Side-chain swaps in a minibinder against a DUF177 protein

The target was a DUF177 domain-containing protein from Propionibacteriaceae, possibly represented here by a single domain. Its site combined a helix, neighboring strands and several loops, with both hydrophobic and acidic side chains.

Target sequence: MNARNLDLRDPWVVSVHRLLHGSGEQVALTESLPAPEGLGSPVLGVPEEAPVDLRIRLESVSEGILASGTVSAELVGQCSRCLAYITDRVVSDIQELYFHPGRGAGDEEDLLIVDDHIDLTRPVRDAIIVDLPFSPLCREDCLGLCPSCGADLNDDPDHDHGQAIDPRWAKLAEGIDLAGGDPDN

Starting binder, a helical design of 92 residues: DLEFLKARKKVAARIKEAKEAIETLPPRLQLEYVTKIITAAQAQMALIRRQQRFYAKIGEKERAELLEELYEELEEVLEELREEFEEIKERQ

Computed backbone of the complex, before any changes:
Amino acid sequence: MNARNLDLRDPWVVSVHRLLHGSGEQVALTESLPAPEGLGSPVLGVPEEAPVDLRIRLESVSEGILASGTVSAELVGQCSRCLAYITDRVVSDIQELYFHPGRGAGDEEDLLIVDDHIDLTRPVRDAIIVDLPFSPLCREDCLGLCPSCGADLNDDPDHDHGQAIDPRWAKLAEGIDLAGGDPDN
Amino acid sequence: DLEFLKARKKVAARIKEAKEAIETLPPRLQLEYVTKIITAAQAQMALIRRQQRFYAKIGEKERAELLEELYEELEEVLEELREEFEEIKERQ
């Protein structure tokens, strides 16, 4: 989002004044910033206020400020199969150009320098989101939960309910038979 | 030298694989899953667009063209995901 006014008290809004008006061509930004709300998904993400570690170089170029480096954070969530609480770690690359006022192409996705500041939130959020798994697992071969009782099959892979049936089949058994289906196999 | 593109292609491939897997999920989970894929596709397209414009501005035409091709490919995938989202939503 290209807001005209940045909240200068936001730790994700950083000054590039020295880079724009000083003698240095680049600045190292090695910071640990509190995660904003909604960094990730409901099933796996960075908890709000948890540390997001930045190792970013900012450098002045003719079009504006080039931000490059890495961001990393701890992830918390739940396994998609057994619902166990899990942790993981994401390390994502950043390479983004913030344009001087008037130098962008007018695209909504353009990142802009505003009052000698840049907002790191959007590029970091995008970089992390694209690296998250869609179905996080506690382990690669997780067996999940028993559909009948919810038992963790990883603890008892030979789990047996004795005549328990899948809830989807229970609806069929109640009033709609598998008549016409002949399992002669 | 092409390492920047490998990351973008890897994410794009993951999005396509996830899209193909939607039908394998129980119906009650499909809407949330599609929403996650759409969110990732939108974030990826934003990244590709900004990287494409960066390379175009510094005169790296070949890299910019490769990113534009990937952007267009994902645009089609996103359109299909939005249609699938609506179909799943109607089944709820």
């Amino acid at each position: 989002m290209n807001a005209r006014n940045l909240d200068l008290r936001d730790p994700w809004v950083v000054s590039v004044h020295r880079l724009l008006h000083g003698s240095g061509e680049q600045v190292a930004l090695t910071e640990s910033l509190p995660a904003p709300e909604g960094l990730g998904s409901p099933v796996l993400g960075v908890p709000e206020e948890a540390p997001v570690d930045l190792r970013i170089r900012l450098e002045s170029v003719s079009e504006g400020i080039l931000a490059s480096g890495t961001v990393s954070a701890e992830l918390v969530g739940q396994c998609s199969r057994c619902l166990a609480y899990i942790t993981d770690r994401v390390v994502s690359d950043i390479q983004e150009l913030y344009f001087h006022p008037g130098r962008g192409a007018g695209d909504e996705e353009d990142l802009l320098i505003v009052d000698d500041h840049i907002d790191l939130t959007r590029p970091v959020r995008d970089a992390i989101i694209v690296d998250l798994p869609f179905s996080p697992l506690c382990r690669e071969d997780c067996l999940g939960l028993c559909p009948s009782c919810g038992a963790d099959l990883n603890d008892d892979p030979d789990h047996d309910h004795g005549q328990a049936i899948d809830p989807r089949w229970a609806k069929l058994a109640e009033g709609i038979d598998l008549a016409g289906g002949d399992p002669d196999n | 030298d092409l390492e920047f593109l490998k990351a973008r292609k890897k994410v794009a491939a993951r999005i396509k694989e996830a899209k193909e897997a939607i039908e394998t999920l129980p119906p009650r989970l499909q809407l949330e899953y599609v929403t996650k894929i759409i969110t990732a596709a939108q974030a990826q397209m934003a990244l590709i667009r900004r990287q494409q414009r960066f390379y175009a501005k510094i005169g790296e035409k070949e890299r910019a063209e490769l990113l534009e091709e990937l952007y267009e490919e994902l645009e089609e995938v996103l359109e299909e995901l939005r249609e699938e989202f609506e179909e799943i939503k109607e089944r709820q």

In the starting model, the binder's first two helices met the target around V130 and F134. The second helix continued past the target's acidic E96, E109 and D126 toward its strand residues L66, Q95 and L97. All structures and outcomes here were computed, with effects on binding predicted from modelled interfaces rather than measured. Each step made one swap in the binder and was compared with the reference, the best design up to that point.

Step 1, I58→F in the second helix, was computed to be unfavorable. The isoleucine had no consistent partner, while the new ring reached the target's E63. Elsewhere, the binder's V11, A46 and F54 lost their contacts with the target's V130, E109 and L66, respectively. An aromatic ring against a glutamate was probably poor compensation, and I58 stayed.

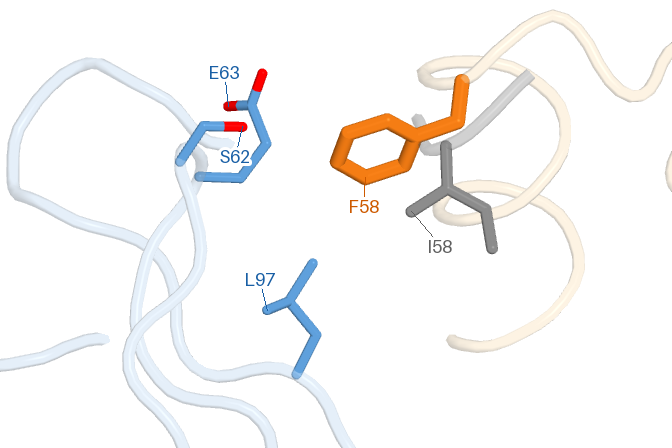
I58→F near the target's S62, E63 and L97, with the old side chain in gray, the new one in orange and target residues in blue. Dashes in these pictures mark polar contacts in a single prediction; the text goes by what most predictions agree on, which may be fewer bonds.

Step 2, L47→R in the second helix, left predicted binding essentially unchanged. The leucine lay against the target's D126 and V130. Arginine kept both, added A127, and formed a salt bridge and a backbone hydrogen bond with the target's D93, which also paired with the binder's R8. The cost of taking charged groups out of water may have offset these gains. The reference kept leucine.

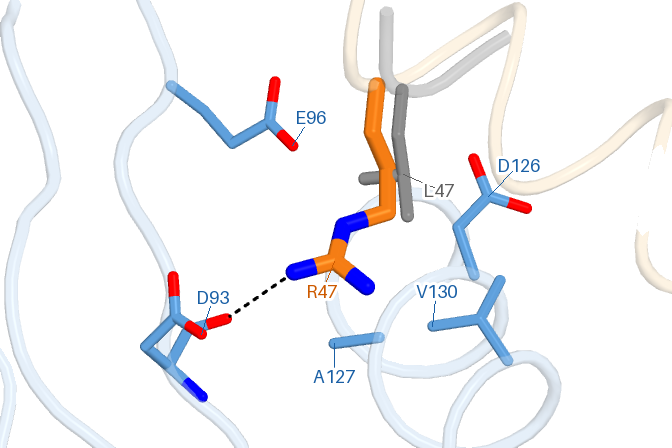
L47→R with the target's D93, E96, D126, A127 and V130.

In step 3, R50→L in the second helix was computed to be strongly unfavorable. The arginine had formed salt bridges with the target's E96, E109 and D126 and touched L111, despite the like charge of the target's R122 nearby. With leucine, the binder could not be placed reliably. A short, neutral side chain presumably left that acidic cluster without a partner, and the swap was dropped.

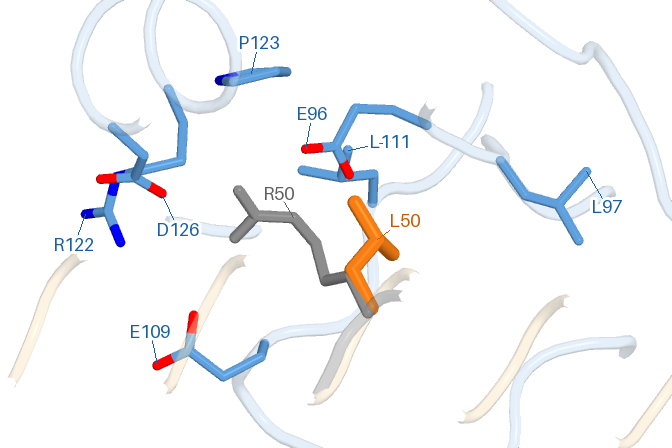
R50→L laid onto the earlier design's pose, with the target's E96, E109, L111, R122 and D126 among the residues drawn.

Step 4 tried I37→F in the second helix, with a strongly unfavorable computed result. Both side chains touched the target's F134, but the binder shifted. Its Y33 left F134 for the target's V43, its R14 came against F134, and its V11 and A43 lost the target's V130 and D126. The ring seemed too bulky for the space around F134, so I37 remained.

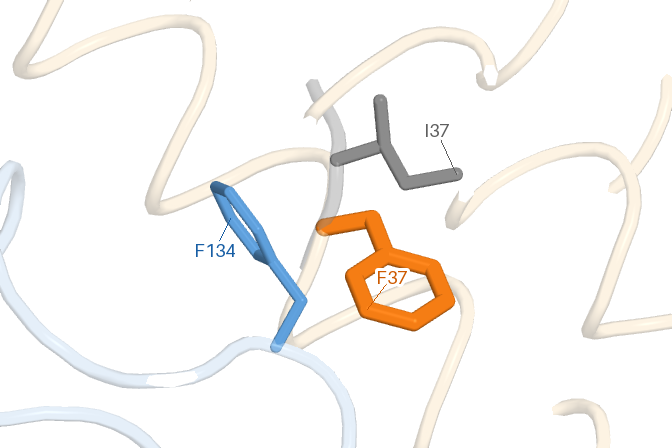
I37→F beside the target's F134.

For step 5, F54→P in the second helix, the computed effect was highly unfavorable. Phenylalanine had covered the target's L66, Q95 and L97, whereas proline held no lasting contact. The binder moved, and its A46 and K57 parted from the target's E109 and E63. Proline lacks the backbone NH needed for helical hydrogen bonding, so it may have distorted the helix as well as vacating the patch. It was not kept.

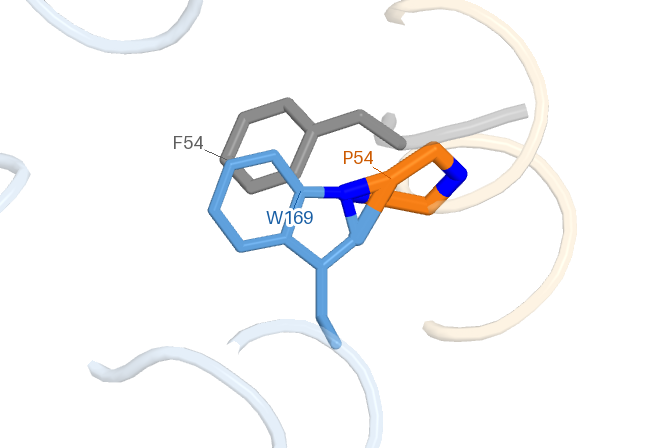
F54→P with the old binder laid onto the new pose, and the target's W169 drawn.

Step 6, F54→L, was computed to be favorable. Leucine met the same target residues as phenylalanine: L66, Q95 and L97. The binder's Q51 gained a hydrogen bond to the target's Q95, although its V11 lost touch with the target's V130. A smaller hydrophobic side chain that still suits a helix may have let the binder settle more comfortably on the strands. This design became the reference.

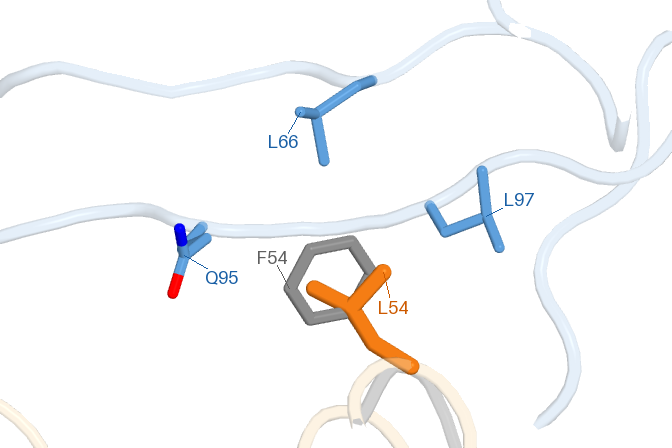
F54→L with the target's L66, Q95 and L97.

Step 7 made the swap R50→Y, which was computed to be very unfavorable. In place of arginine's salt bridges to the target's E96, E109 and D126, there was no dependable binding arrangement to inspect. Tyrosine is large and can donate a hydrogen bond, but its rigid, uncharged ring was probably a poor match for clustered carboxylates. The reference was unchanged.

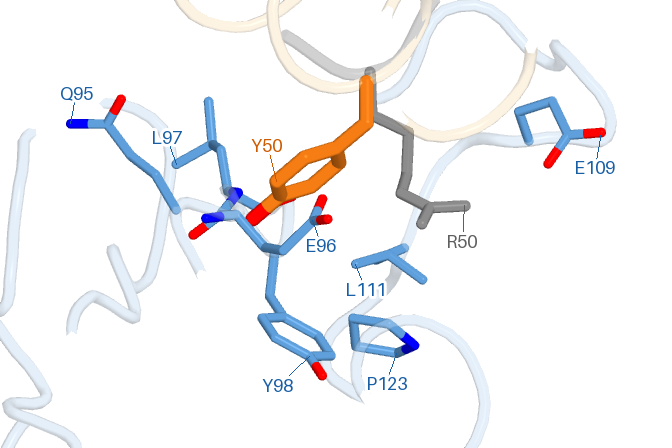
R50→Y laid onto the earlier design's pose, with target residues including E96, Y98, E109 and L111.

At step 8, T39→L in the second helix came out unfavorable in the computation. Threonine had rested against the target's I129, which leucine only grazed despite its greater size. A new contact between the binder's K36 and the target's V43 did not make up the difference. The compact threonine apparently fitted this spot better and was retained.

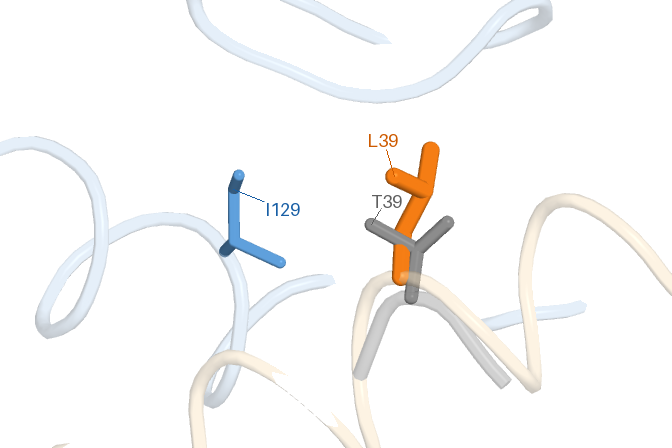
T39→L beside the target's I129.

Step 9, R14→F in the first helix, was computed to be strongly unfavorable. Arginine had hydrogen-bonded to the backbone of the target's V130 and L132, where a helix gives way to a loop. The variant could not be positioned with confidence. Phenylalanine has no side-chain donors for backbone carbonyls, which likely mattered more than its compatibility with the hydrophobic residues nearby. R14 stayed.

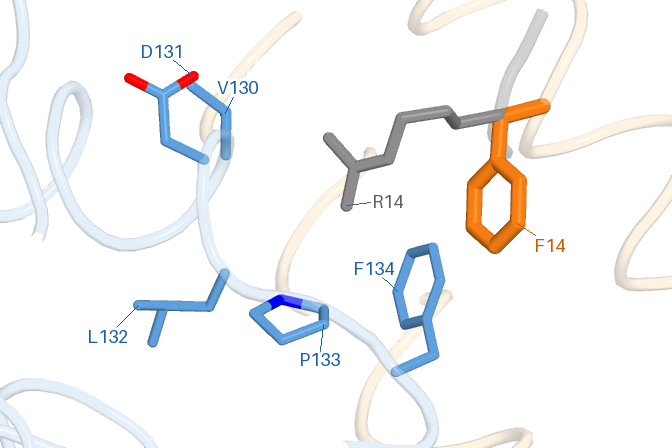
R14→F laid onto the earlier design's pose, with the target's V130, D131, L132, P133 and F134.

With R50→K in step 10, the computed outcome was again very unfavorable. Lysine preserved the positive charge that had faced the target's E96, E109 and D126, yet no reliable complex emerged. Together with the leucine and tyrosine results, this suggested that charge alone was insufficient. Arginine's longer reach and broad guanidinium group probably let it engage several acids at once, and it was kept.

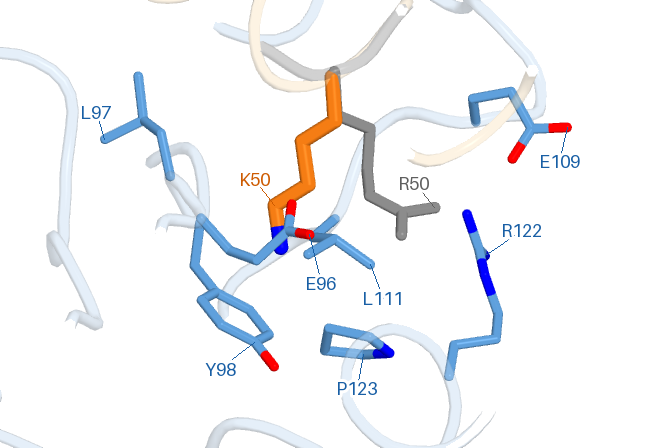
R50→K laid onto the earlier design's pose, with target residues including E96, E109, L111 and R122.

Step 11, Y33→F in the second helix, was computed to be neutral. Either ring lay against the target's F134, so the tyrosine hydroxyl appeared to contribute little there. The reference retained tyrosine.

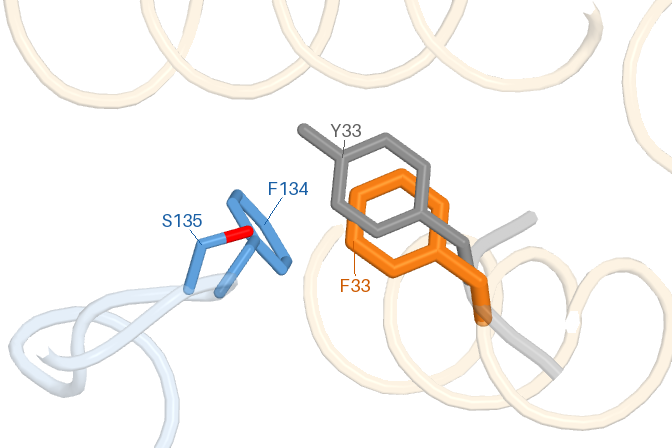
Y33→F with the target's F134 and S135.

In step 12, the computation found K36→R in the second helix favorable. Lysine had touched the target's F134 and hydrogen-bonded to its backbone. Arginine preserved that bond but lay against the target's S41 and V43 instead. Its larger, flat end group plausibly allowed it to hold one target loop while resting on another. The swap joined L54 in the new reference.

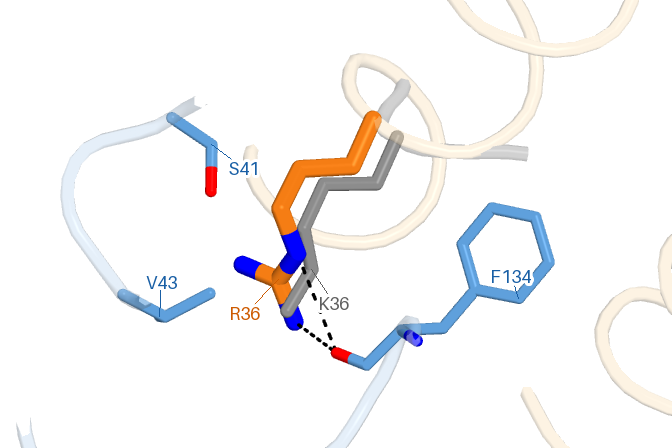
K36→R with the target's S41, V43 and F134.

Step 13, L2→F at the start of the first helix, made no appreciable computed difference. Neither side chain consistently reached the target. The binder's K57 lost its contact with the target's E63, a distant change with no evident link to the swap. L2 was left in place.

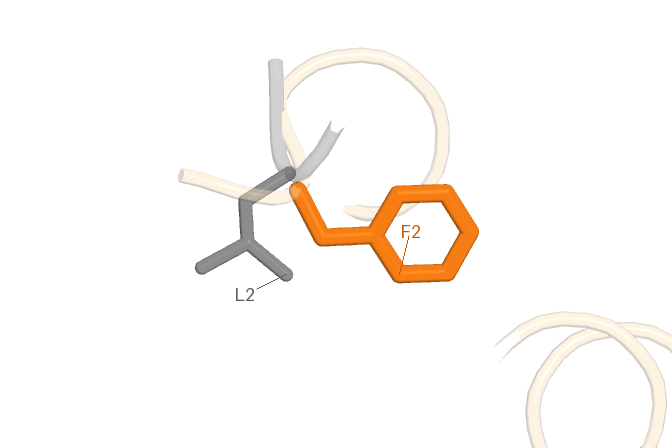
L2→F, with no target residue close enough to be drawn.

For Q51→N in the second helix, step 14, the computed effect was neutral. Asparagine maintained glutamine's hydrogen bond to the target's Q95 and added one to that residue's backbone. The binder's Y55 also bonded to Q95, and its R36 reached the target's P42. Either amide seemed adequate, though the contacts did not explain why these additions brought no predicted benefit. Q51 stayed.

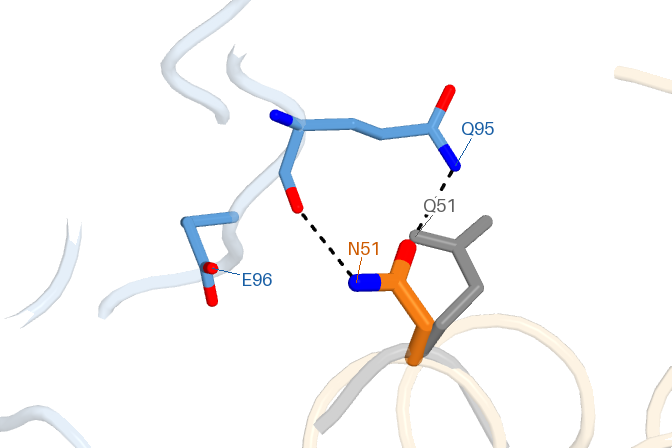
Q51→N with the target's Q95 and E96.

Step 15, I37→V, left predicted binding about where it was. Valine still touched the target's F134 despite being a carbon smaller. Set beside the phenylalanine result, this suggested that the position tolerated a little less bulk far better than a large ring. The reference kept isoleucine.

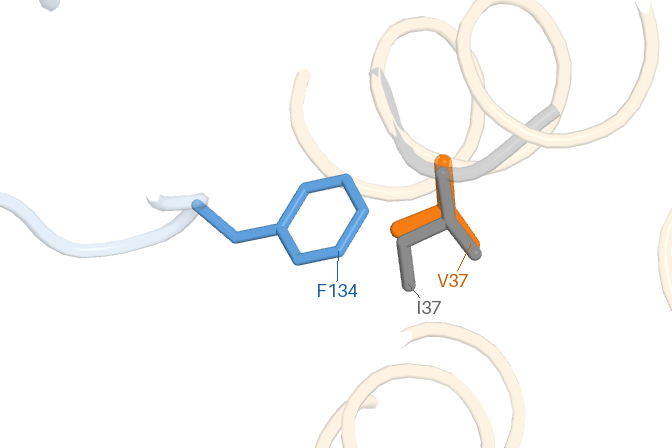
I37→V beside the target's F134.

Step 16 introduced R49→K in the second helix and was computed to be neutral. Both side chains lay against the target's E109 with no salt bridge noted. Unlike its neighbor R50, this position seemed not to depend on arginine's particular shape. The swap was not carried forward.

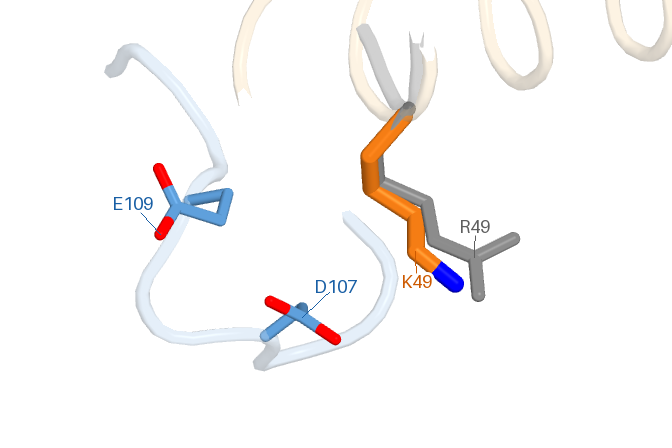
R49→K with the target's D107 and E109.

In step 17, R91→K near the end of the third helix had a negligible computed effect. Neither residue had a regular target partner, and the charge was conserved. The binder's Y33 lost contact with the target's F134, for no reason apparent from the swap. R91 was retained.

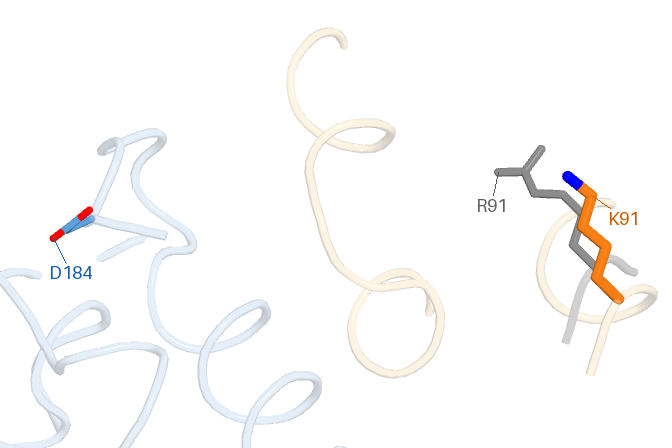
R91→K with the target's D184.

The best design overall was the reference from step 12, carrying F54→L and K36→R. Its interface was modelled with confidence, and it was computed to be much more favorable than the start.

Final binder sequence: DLEFLKARKKVAARIKEAKEAIETLPPRLQLEYVTRIITAAQAQMALIRRQQRLYAKIGEKERAELLEELYEELEEVLEELREEFEEIKERQ

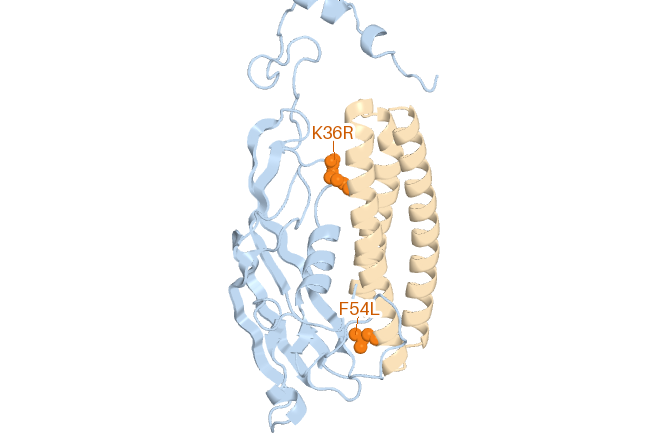
The whole final complex, with the target in pale blue, the binder in pale orange and the side chains that differ from the start as orange spheres.

For this target, the predictions favored arginine at three binder positions. R50 faced the target's acidic E96, E109 and D126, and even lysine could not stand in for it. R14 donated hydrogen bonds to the backbone of the target's V130 and L132, though only phenylalanine was tried in its place. R36 held the backbone of the target's F134 while reaching S41 and V43.

At the hydrophobic contacts, the predictions favored fit over size. The target's F134 was surrounded by the binder's I15, A18, Y33, I37 and A40, with isoleucine or valine acceptable at 37 and either tested ring at 33. Leucine was preferred at binder position 54, over the target's Q95 and L97, and threonine at 39, against the target's I129. Either amide served at binder position 51. The models argued against phenylalanine at binder positions 14, 37 and 58, leucine at 39, proline at 54 and every replacement tried at 50. Extra polar contacts from positions 47 and 51, and swaps near the binder's ends, offered no predicted gain.